# Mutating a nanobody against inosine-5'-monophosphate dehydrogenase

The target was inosine-5'-monophosphate dehydrogenase from Methanosarcinales.

Target sequence: MTRGVITVPMDIPVKEVAYLMANQHVSGIAVIDHTGEIVGVISEMDMLKTVKDESLLDKPVESIMNYYVQSVKPTTSLKVAAEMMMEHGFHRLIVLSESGVGASNRPIGILSASDIVKIISQAY

Starting nanobody, numbered sequentially along the chain: QVQLVETGGGLVQAGGSLRLSCVASGGTFSIVSTGWFRQAPGKERDFVAGISNSFDRTYYQDSVKGRFTISRDNAKNTVYLQMNSLKPEDTAVYYCKAFVRDDGEYVRIYPVWGRGTLVTVSS

Structure prediction before any mutation:
Amino acid sequence: MTRGVITVPMDIPVKEVAYLMANQHVSGIAVIDHTGEIVGVISEMDMLKTVKDESLLDKPVESIMNYYVQSVKPTTSLKVAAEMMMEHGFHRLIVLSESGVGASNRPIGILSASDIVKIISQAY
Amino acid sequence: QVQLVETGGGLVQAGGSLRLSCVASGGTFSIVSTGWFRQAPGKERDFVAGISNSFDRTYYQDSVKGRFTISRDNAKNTVYLQMNSLKPEDTAVYYCKAFVRDDGEYVRIYPVWGRGTLVTVSS
């Protein structure tokens, strides 16, 4: 699990996300709405959509992000997380803190398919 | 399936007030955030105001700041938009949009749109 989450507003142009990913050497970024809530994730794979349609570069990141965000709790097993990724074709999940009261910004990391592969490689 | 229903639209003279309501219903869910958007004829849908559930934070488009107030009643799963000092340029169909959290073994966050309510501001 990668700790710390870079965020961008959902209305930032896609091209600015591309610059951020390249300059910060990150493969996944959480997307927030106007109020600061996490509403999506955008990955390097999502950015490849701009190769097919360059007009997307000037559009808001919301237009190409995974609009249906899938997230897991810190206590979710790797097996369950992997099944979720495979079933829905997601390459990463946001890990949310288990907050009972008042926690507004709860992402504690991103779990990627490559993180799971790394763990599998270490088991042998 | 979560549904959003807007009410409170209508015809009002310039300088008047209206209060819009957005009622969420259906299934087990929690609201992460709610926003109001509007679409004037021939124009794209524009953000108006938003309210977060976690941060208790509001955000307004500059053109409505000071005139519109967004608020939330969690017991009723309702978000309100109080629109004061209305102008003819506020004429539009007003839509609510919510990001909904559906907890289970996995946490899902997804958007839902209402069907809209017409606000007409006459001069």
């Amino acid at each position: 699990m990668t700790r710390g989450v870079i965020t961008v507003p959902m209305d930032i142009p896609v091209k600015e996300v591309a610059y951020l990913m390249a300059n910060q050497h990150v493969s996944g970024i959480a997307v927030i709405d106007h109020t600061g809530e996490i509403v999506g994730v955008i990955s390097e794979m999502d950015m490849l959509k701009t190769v097919k349609d360059e007009s997307l570069l000037d559009k808001p990141v919301e237009s190409i992000m995974n609009y249906y965000v899938q997230s897991v709790k810190p206590t979710t097993s790797l097996k369950v997380a992997a099944e979720m990724m495979m079933e829905h074709g997601f390459h990463r999940l946001i890990v949310l803190s288990e907050s009972g009261v008042g926690a507004s910004n709860r992402p504690i990391g991103i779990l990627s398919a490559s993180d799971i592969v790394k763990i599998i490689s270490q088991a042998y | 399936q979560v549904q959003l229903v807007e009410t409170g639209g209508g015809l009002v003279q310039a300088g008047g007030s209206l209060r819009l309501s957005c009622v969420a219903s259906g299934g087990t869910f929690s609201i992460v955030s709610t926003g109001w958007f509007r679409q004037a004829p021939g124009k794209e849908r524009d953000f108006v105001a938003g309210i977060s559930n976690s941060f208790d934070r509001t955000y307004y488009q500059d053109s409505v700041k000071g005139r519109f107030t967004i608020s939330r009643d969690n017991a009723k799963n309702t978000v309100y938009l109080q629109m004061n000092s209305l102008k003819p340029e506020d004429t539009a169909v007003y839509y609510c949009k919510a990001f909904v959290r559906d907890d289970g073994e996995y946490v899902r966050i997804y958007p839902v749109w209402g069907r809209g309510t017409l606000v007409t501001v006459s001069s």

All structures and binding effects here were computed, and none has been tested experimentally.

## Round 1: G50K/R57A/Y106L

In the binder's CDR2, G50 grazed target T35, while R57 lay against T35 and hydrogen-bonded to its backbone. Y106, in CDR3, rested on target V80 and M84.

The mutant was predicted to bind worse, so the starting design remained the incumbent. No reliable pose emerged. Losing the arginine's hydrogen bond or fitting lysine into a glycine's space may have hurt.

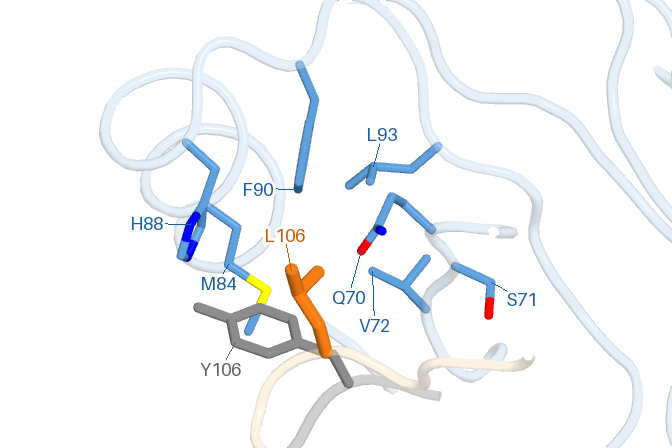
Y106L near target M84, H88 and F90, with the old side chain in gray, the new one in orange and target residues in blue. Only one of the repeated predictions is pictured each time, with dashes for its possible hydrogen bonds; the text counts only contacts that most of the models share.

## Round 2: V32A/S54P

Binder V32, in CDR1, leaned on target E37. S54, in CDR2, hydrogen-bonded to that glutamate through both backbone and side chain, and touched target S104.

The pair was predicted to destabilize the complex and was dropped. Its placement was uncertain, but proline has neither a backbone NH nor a hydroxyl to offer E37, and alanine provides less packing surface than valine.

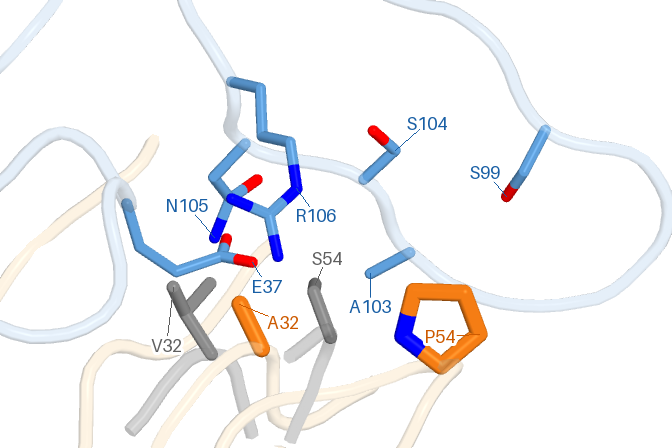
S54P and V32A beside target E37, A103, S104 and N105.

## Round 3: Y59S/V107I

Y59, in the binder's CDR2, sat against target H34. V107, in CDR3, paired backbone to backbone with target strand residue S71 and contacted K73.

The modelled interaction got stronger, making this the incumbent. S59 hydrogen-bonded to the backbone of H34, while I107 kept the strand pairing and reached target L96. Binder Y106 left V80 and picked up target H88 and F90. The new hydrogen bond or hydrophobic packing may have outweighed an unfavorable approach of binder E105 to target E87.

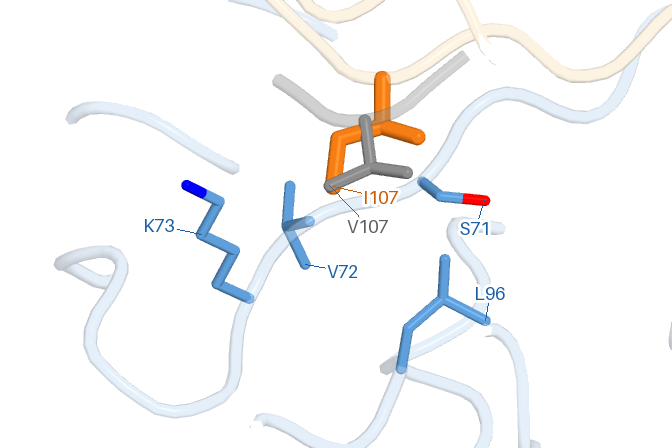
V107I among target S71, V72, K73 and L96.

## Round 4: I107W/I109V

Binder I107 held the backbone link to target S71 and touched L96. Its CDR3 neighbor I109 only skimmed the target around V69.

Predicted binding was essentially unchanged, and the incumbent stayed. W107 lost the S71 link and made little contact, whereas V109 met target V39 and V69 and formed a backbone hydrogen bond with Y67. The E105–E87 repulsion also disappeared, so gains and losses may have cancelled.

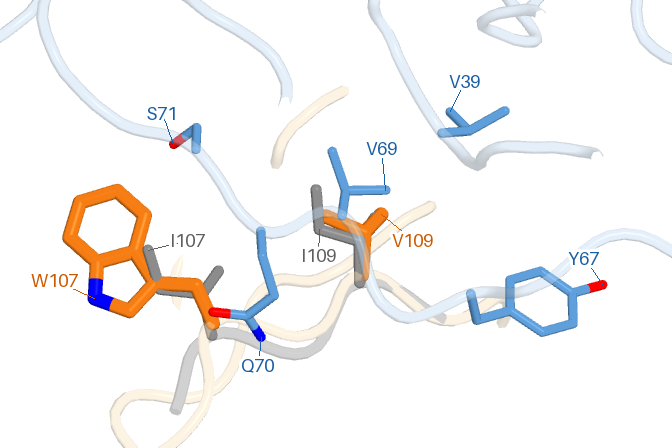
I107W and I109V near target V39, Y67, V69 and S71, with the old binder superposed on the new pose.

## Round 5: S54F/P111L

Binder S54 donated a hydrogen bond to target E37, and P111, in CDR3, lay against target Y67.

This variant was expected to be a much weaker binder and was discarded. It had no trustworthy pose. Phenylalanine cannot replace the hydroxyl's bond to a carboxylate, and removing proline may have loosened CDR3.

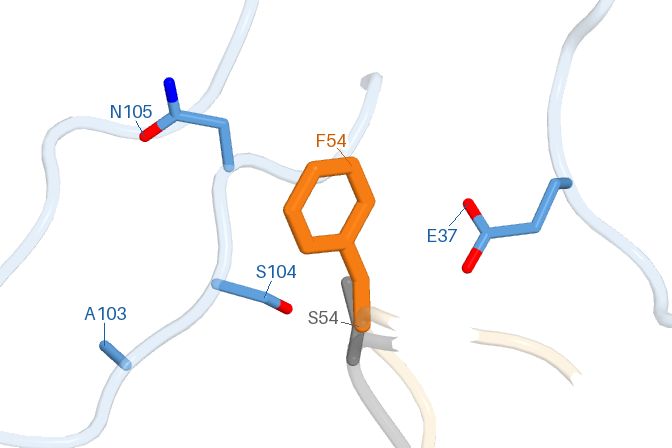
S54F beside target E37, A103, S104 and N105.

## Round 6: F55L/I109V

Both binder residues made only glancing contact, F55 in CDR2 with target E37 and I109 around target V69.

The modelled interaction was about as strong as before, so neither mutation was kept. L55 settled against target G36, E37 and S104, its backbone hydrogen-bonding to E37, and V109 contacted V69. These added contacts do not explain the flat result.

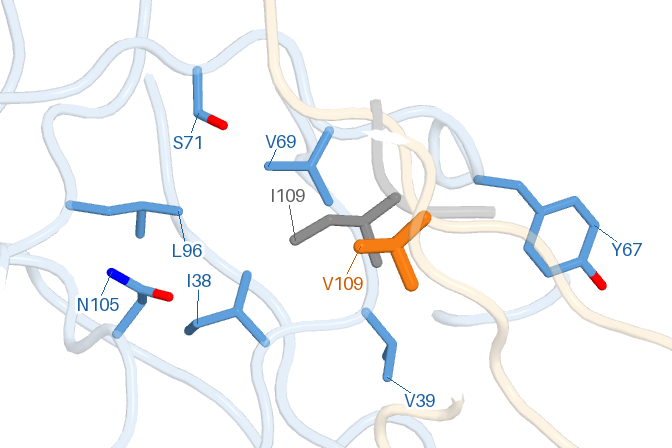
I109V near target V39, Y67, V69 and L96.

## Round 7: S33T/F55R/S59Y

In the binder, S33 of CDR1 hydrogen-bonded to target D33, F55 brushed target E37, and S59 bonded to the backbone of target H34.

Together these mutations were predicted to stabilize the complex greatly, and they gave the new incumbent. R55 formed a salt bridge with E37 and a hydrogen bond to the backbone of target G36. T33 kept the D33 bond and added packing against D33 and E37. The restored Y59 touched H34 without serine's hydrogen bond, which was apparently dispensable. A positive charge beside this acidic loop is an appealing explanation, though it was not tested alone.

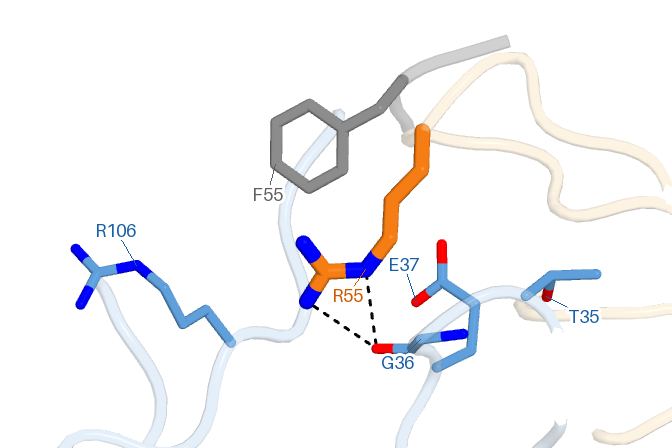
F55R beside target T35, G36, E37 and R106.

## Round 8: G50Y/F99H

Binder G50 scarcely reached target T35, and F99, in CDR3, rested on target V39 and Y67.

A weaker binder was expected from this pair, and the incumbent stood. Y50 reached target M10 and H34. H99 hydrogen-bonded to the backbone of V39 but lost Y67, suggesting that polarity was a poor trade for phenylalanine's packing, although Y50 could also have been responsible.

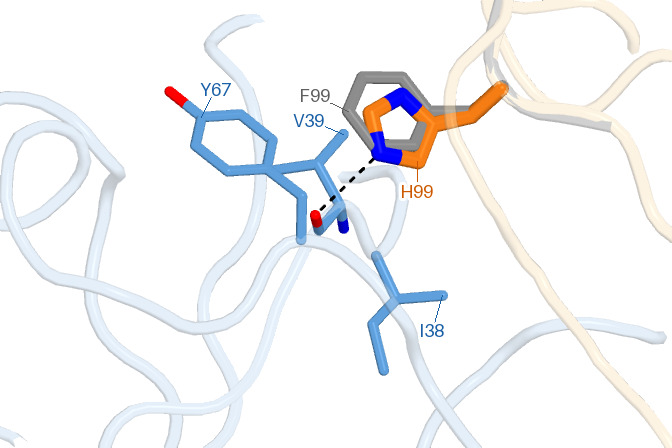
F99H near target I38, V39 and Y67.

## Round 9: S54A/R55Y

Binder S54 hydrogen-bonded to target E37 and the backbone of A103. R55 supplied the salt bridge to E37 and the bond to G36.

The modelled interaction got much weaker, and both mutations were rejected. A54 hardly met the target, and Y55 contacted only target S104. Stripping both the hydroxyl and the positive charge from around E37 was the likely cause.

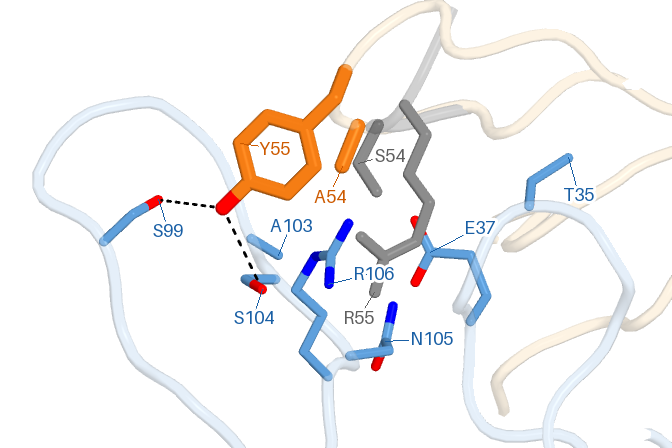
R55Y and S54A near target E37, A103 and S104.

## Round 10: S54V/R57L

Binder S54 again started out bonded to target E37 and A103, while R57 lay along target T35.

The variant was predicted to bind far worse and was set aside. No dependable pose was found. Both replacements put hydrocarbon beside a polar loop, and valine, like the other substitutes tried for S54, lacks a hydroxyl.

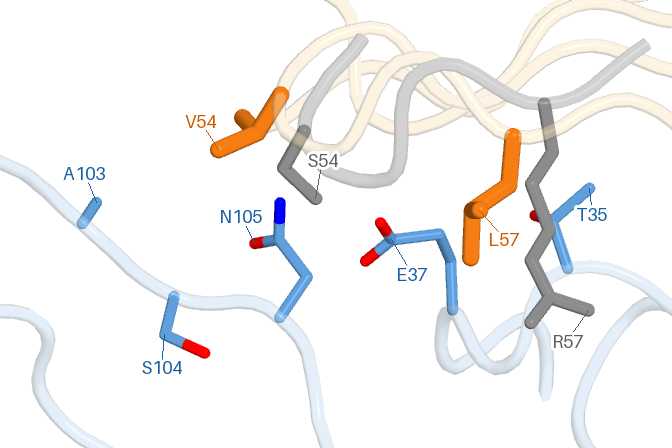
S54V and R57L beside target T35, E37 and A103.

## Round 11: V32H/I109V/P111D

Binder V32 contacted target E37 and N105. I109 touched N105 and paired with the backbone of target V69, and P111 rested on target Y67 and Y68.

The combination was predicted to destabilize the complex severely, leaving the incumbent in place. The pose was unresolved. I109V had appeared in neutral variants earlier, so suspicion fell more on the bulky histidine or on a charged aspartate facing aromatic rings.

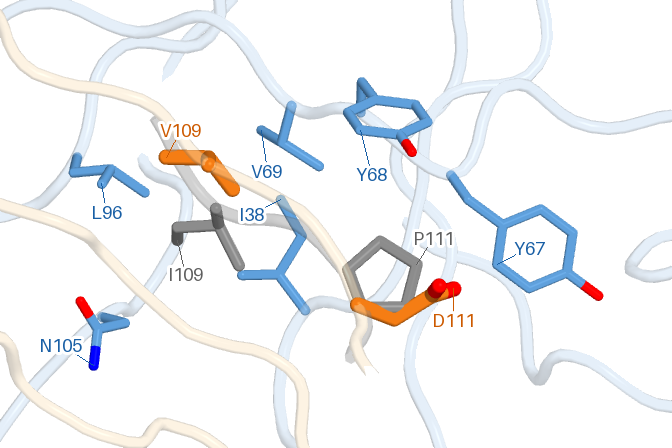
I109V and P111D near target Y67, Y68, V69 and N105, with the variant superposed on the earlier design's pose.

## Round 12: N53L/Y106I/P111G

N53, in the binder's CDR2, grazed target E37. Y106 covered target Q70, M84, H88 and F90, and P111 met Y67 and Y68.

Much weaker binding was predicted, and nothing was carried forward. Without a credible pose the cause remained unclear, but glycine would remove both proline's rigidity and its packing against the tyrosines.

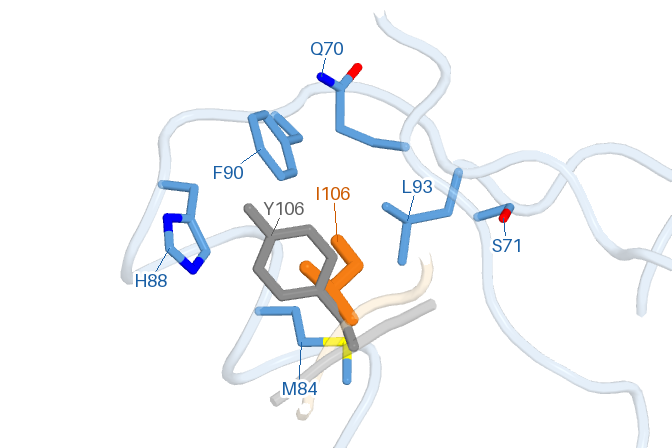
Y106I among target Q70, M84, H88 and F90.

## Round 13: Y106V/R108L

Binder Y106 occupied the patch formed by target Q70, M84, H88 and F90. R108, also in CDR3, made only faint contact with target V69.

This design was expected to be a stronger binder and became the incumbent. V106 reached the same residues as tyrosine, and L108 gained target Y68. Leucine's nonpolar surface plausibly suited that ring, while the patch apparently did not require an aromatic partner. Leucine and isoleucine at 106 had fared poorly, but with different accompanying mutations.

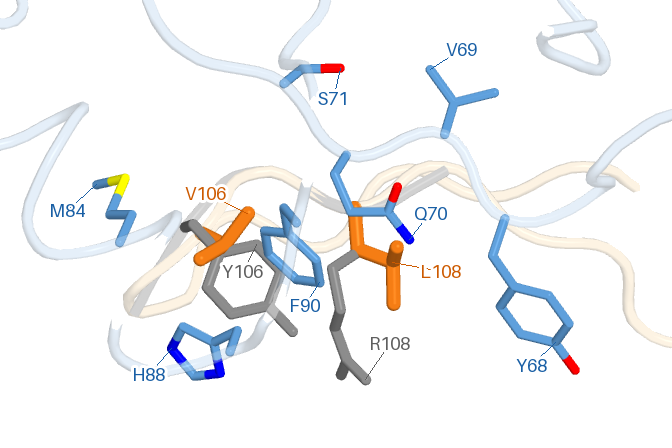
Y106V and R108L near target Y68, Q70, M84, H88 and F90.

## Round 14: V32N/F99I/I109Y

Binder V32 leaned on target E37 and N105, F99 on V39 and Y67, and I109 on N105 while pairing with the V69 backbone.

Modelled binding weakened sharply, so the incumbent was retained. The variant could not be placed with confidence. Changing the shape or polarity of several nonpolar residues at once may have spoiled the fit.

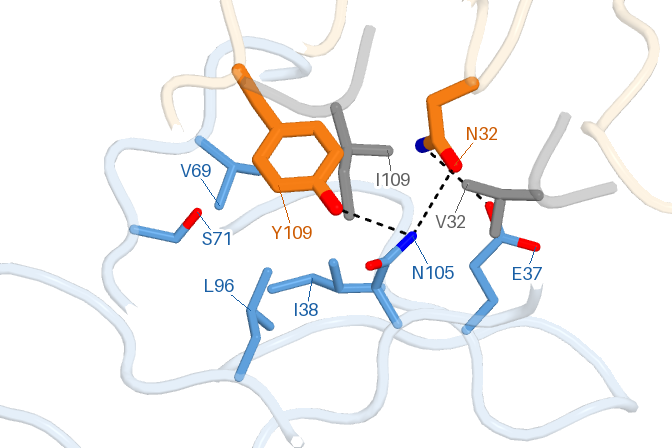
I109Y and V32N near target E37, I38, V69 and N105.

## Round 15: T33Q/L108M

Binder T33 hydrogen-bonded to target D33 and nestled against E37, while L108 touched target Y68.

The mutant was predicted to bind much worse and was not kept. No convincing pose resulted. Glutamine may be too long for a site that accepted serine and threonine, though methionine's part was unknown.

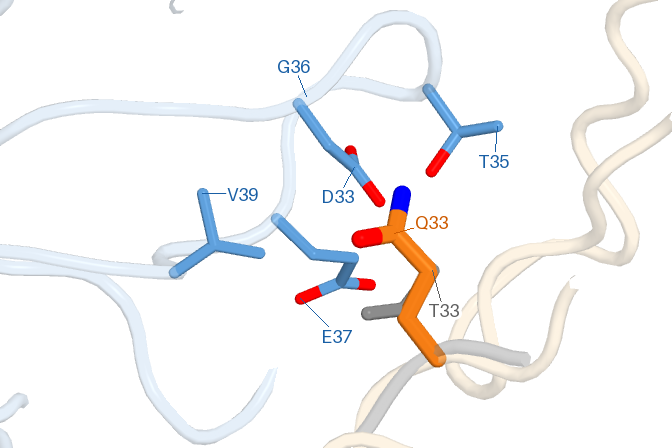
T33Q beside target D33, T35, E37 and V39, with the variant superposed on the earlier design's pose.

## The best design

The round 13 design was best overall. It carried S33T/F55R/Y106V/V107I/R108L, had a confidently modelled interface and was predicted to bind far better than the start.

Final sequence: QVQLVETGGGLVQAGGSLRLSCVASGGTFSIVTTGWFRQAPGKERDFVAGISNSRDRTYYQDSVKGRFTISRDNAKNTVYLQMNSLKPEDTAVYYCKAFVRDDGEVILIYPVWGRGTLVTVSS

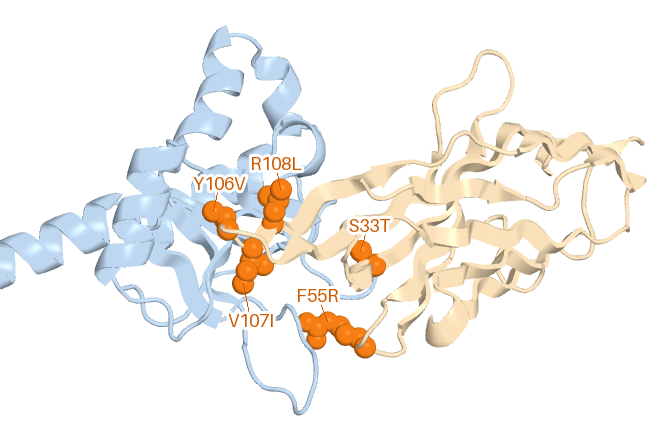
The final complex, with the target in pale blue, the binder in pale orange and side chains that differ from the start as orange spheres.

## What this target wants

At the target's acidic D33–E37 loop, the predictions favor small hydroxyl side chains at binder positions 33 and 54 and arginine at 55. Binder V32, F47, R57 and Y59 supplied the surrounding packing.

Along the target's V69–S71 strand, they favor backbone pairing from isoleucines at binder 107 and 109, flanked by nonpolar contacts: F99 on target V39 and Y67, V106 on the M84/H88/F90 patch, L108 and Y110 on Y68, and P111 on Y67.

They argue against removing the hydroxyl at binder 54, lengthening 33, enlarging G50, or replacing V32, R57, F99 or P111 with the residues tried. Every such variant was predicted to bind worse, but each carried other mutations too, so the case against any single change remains an inference.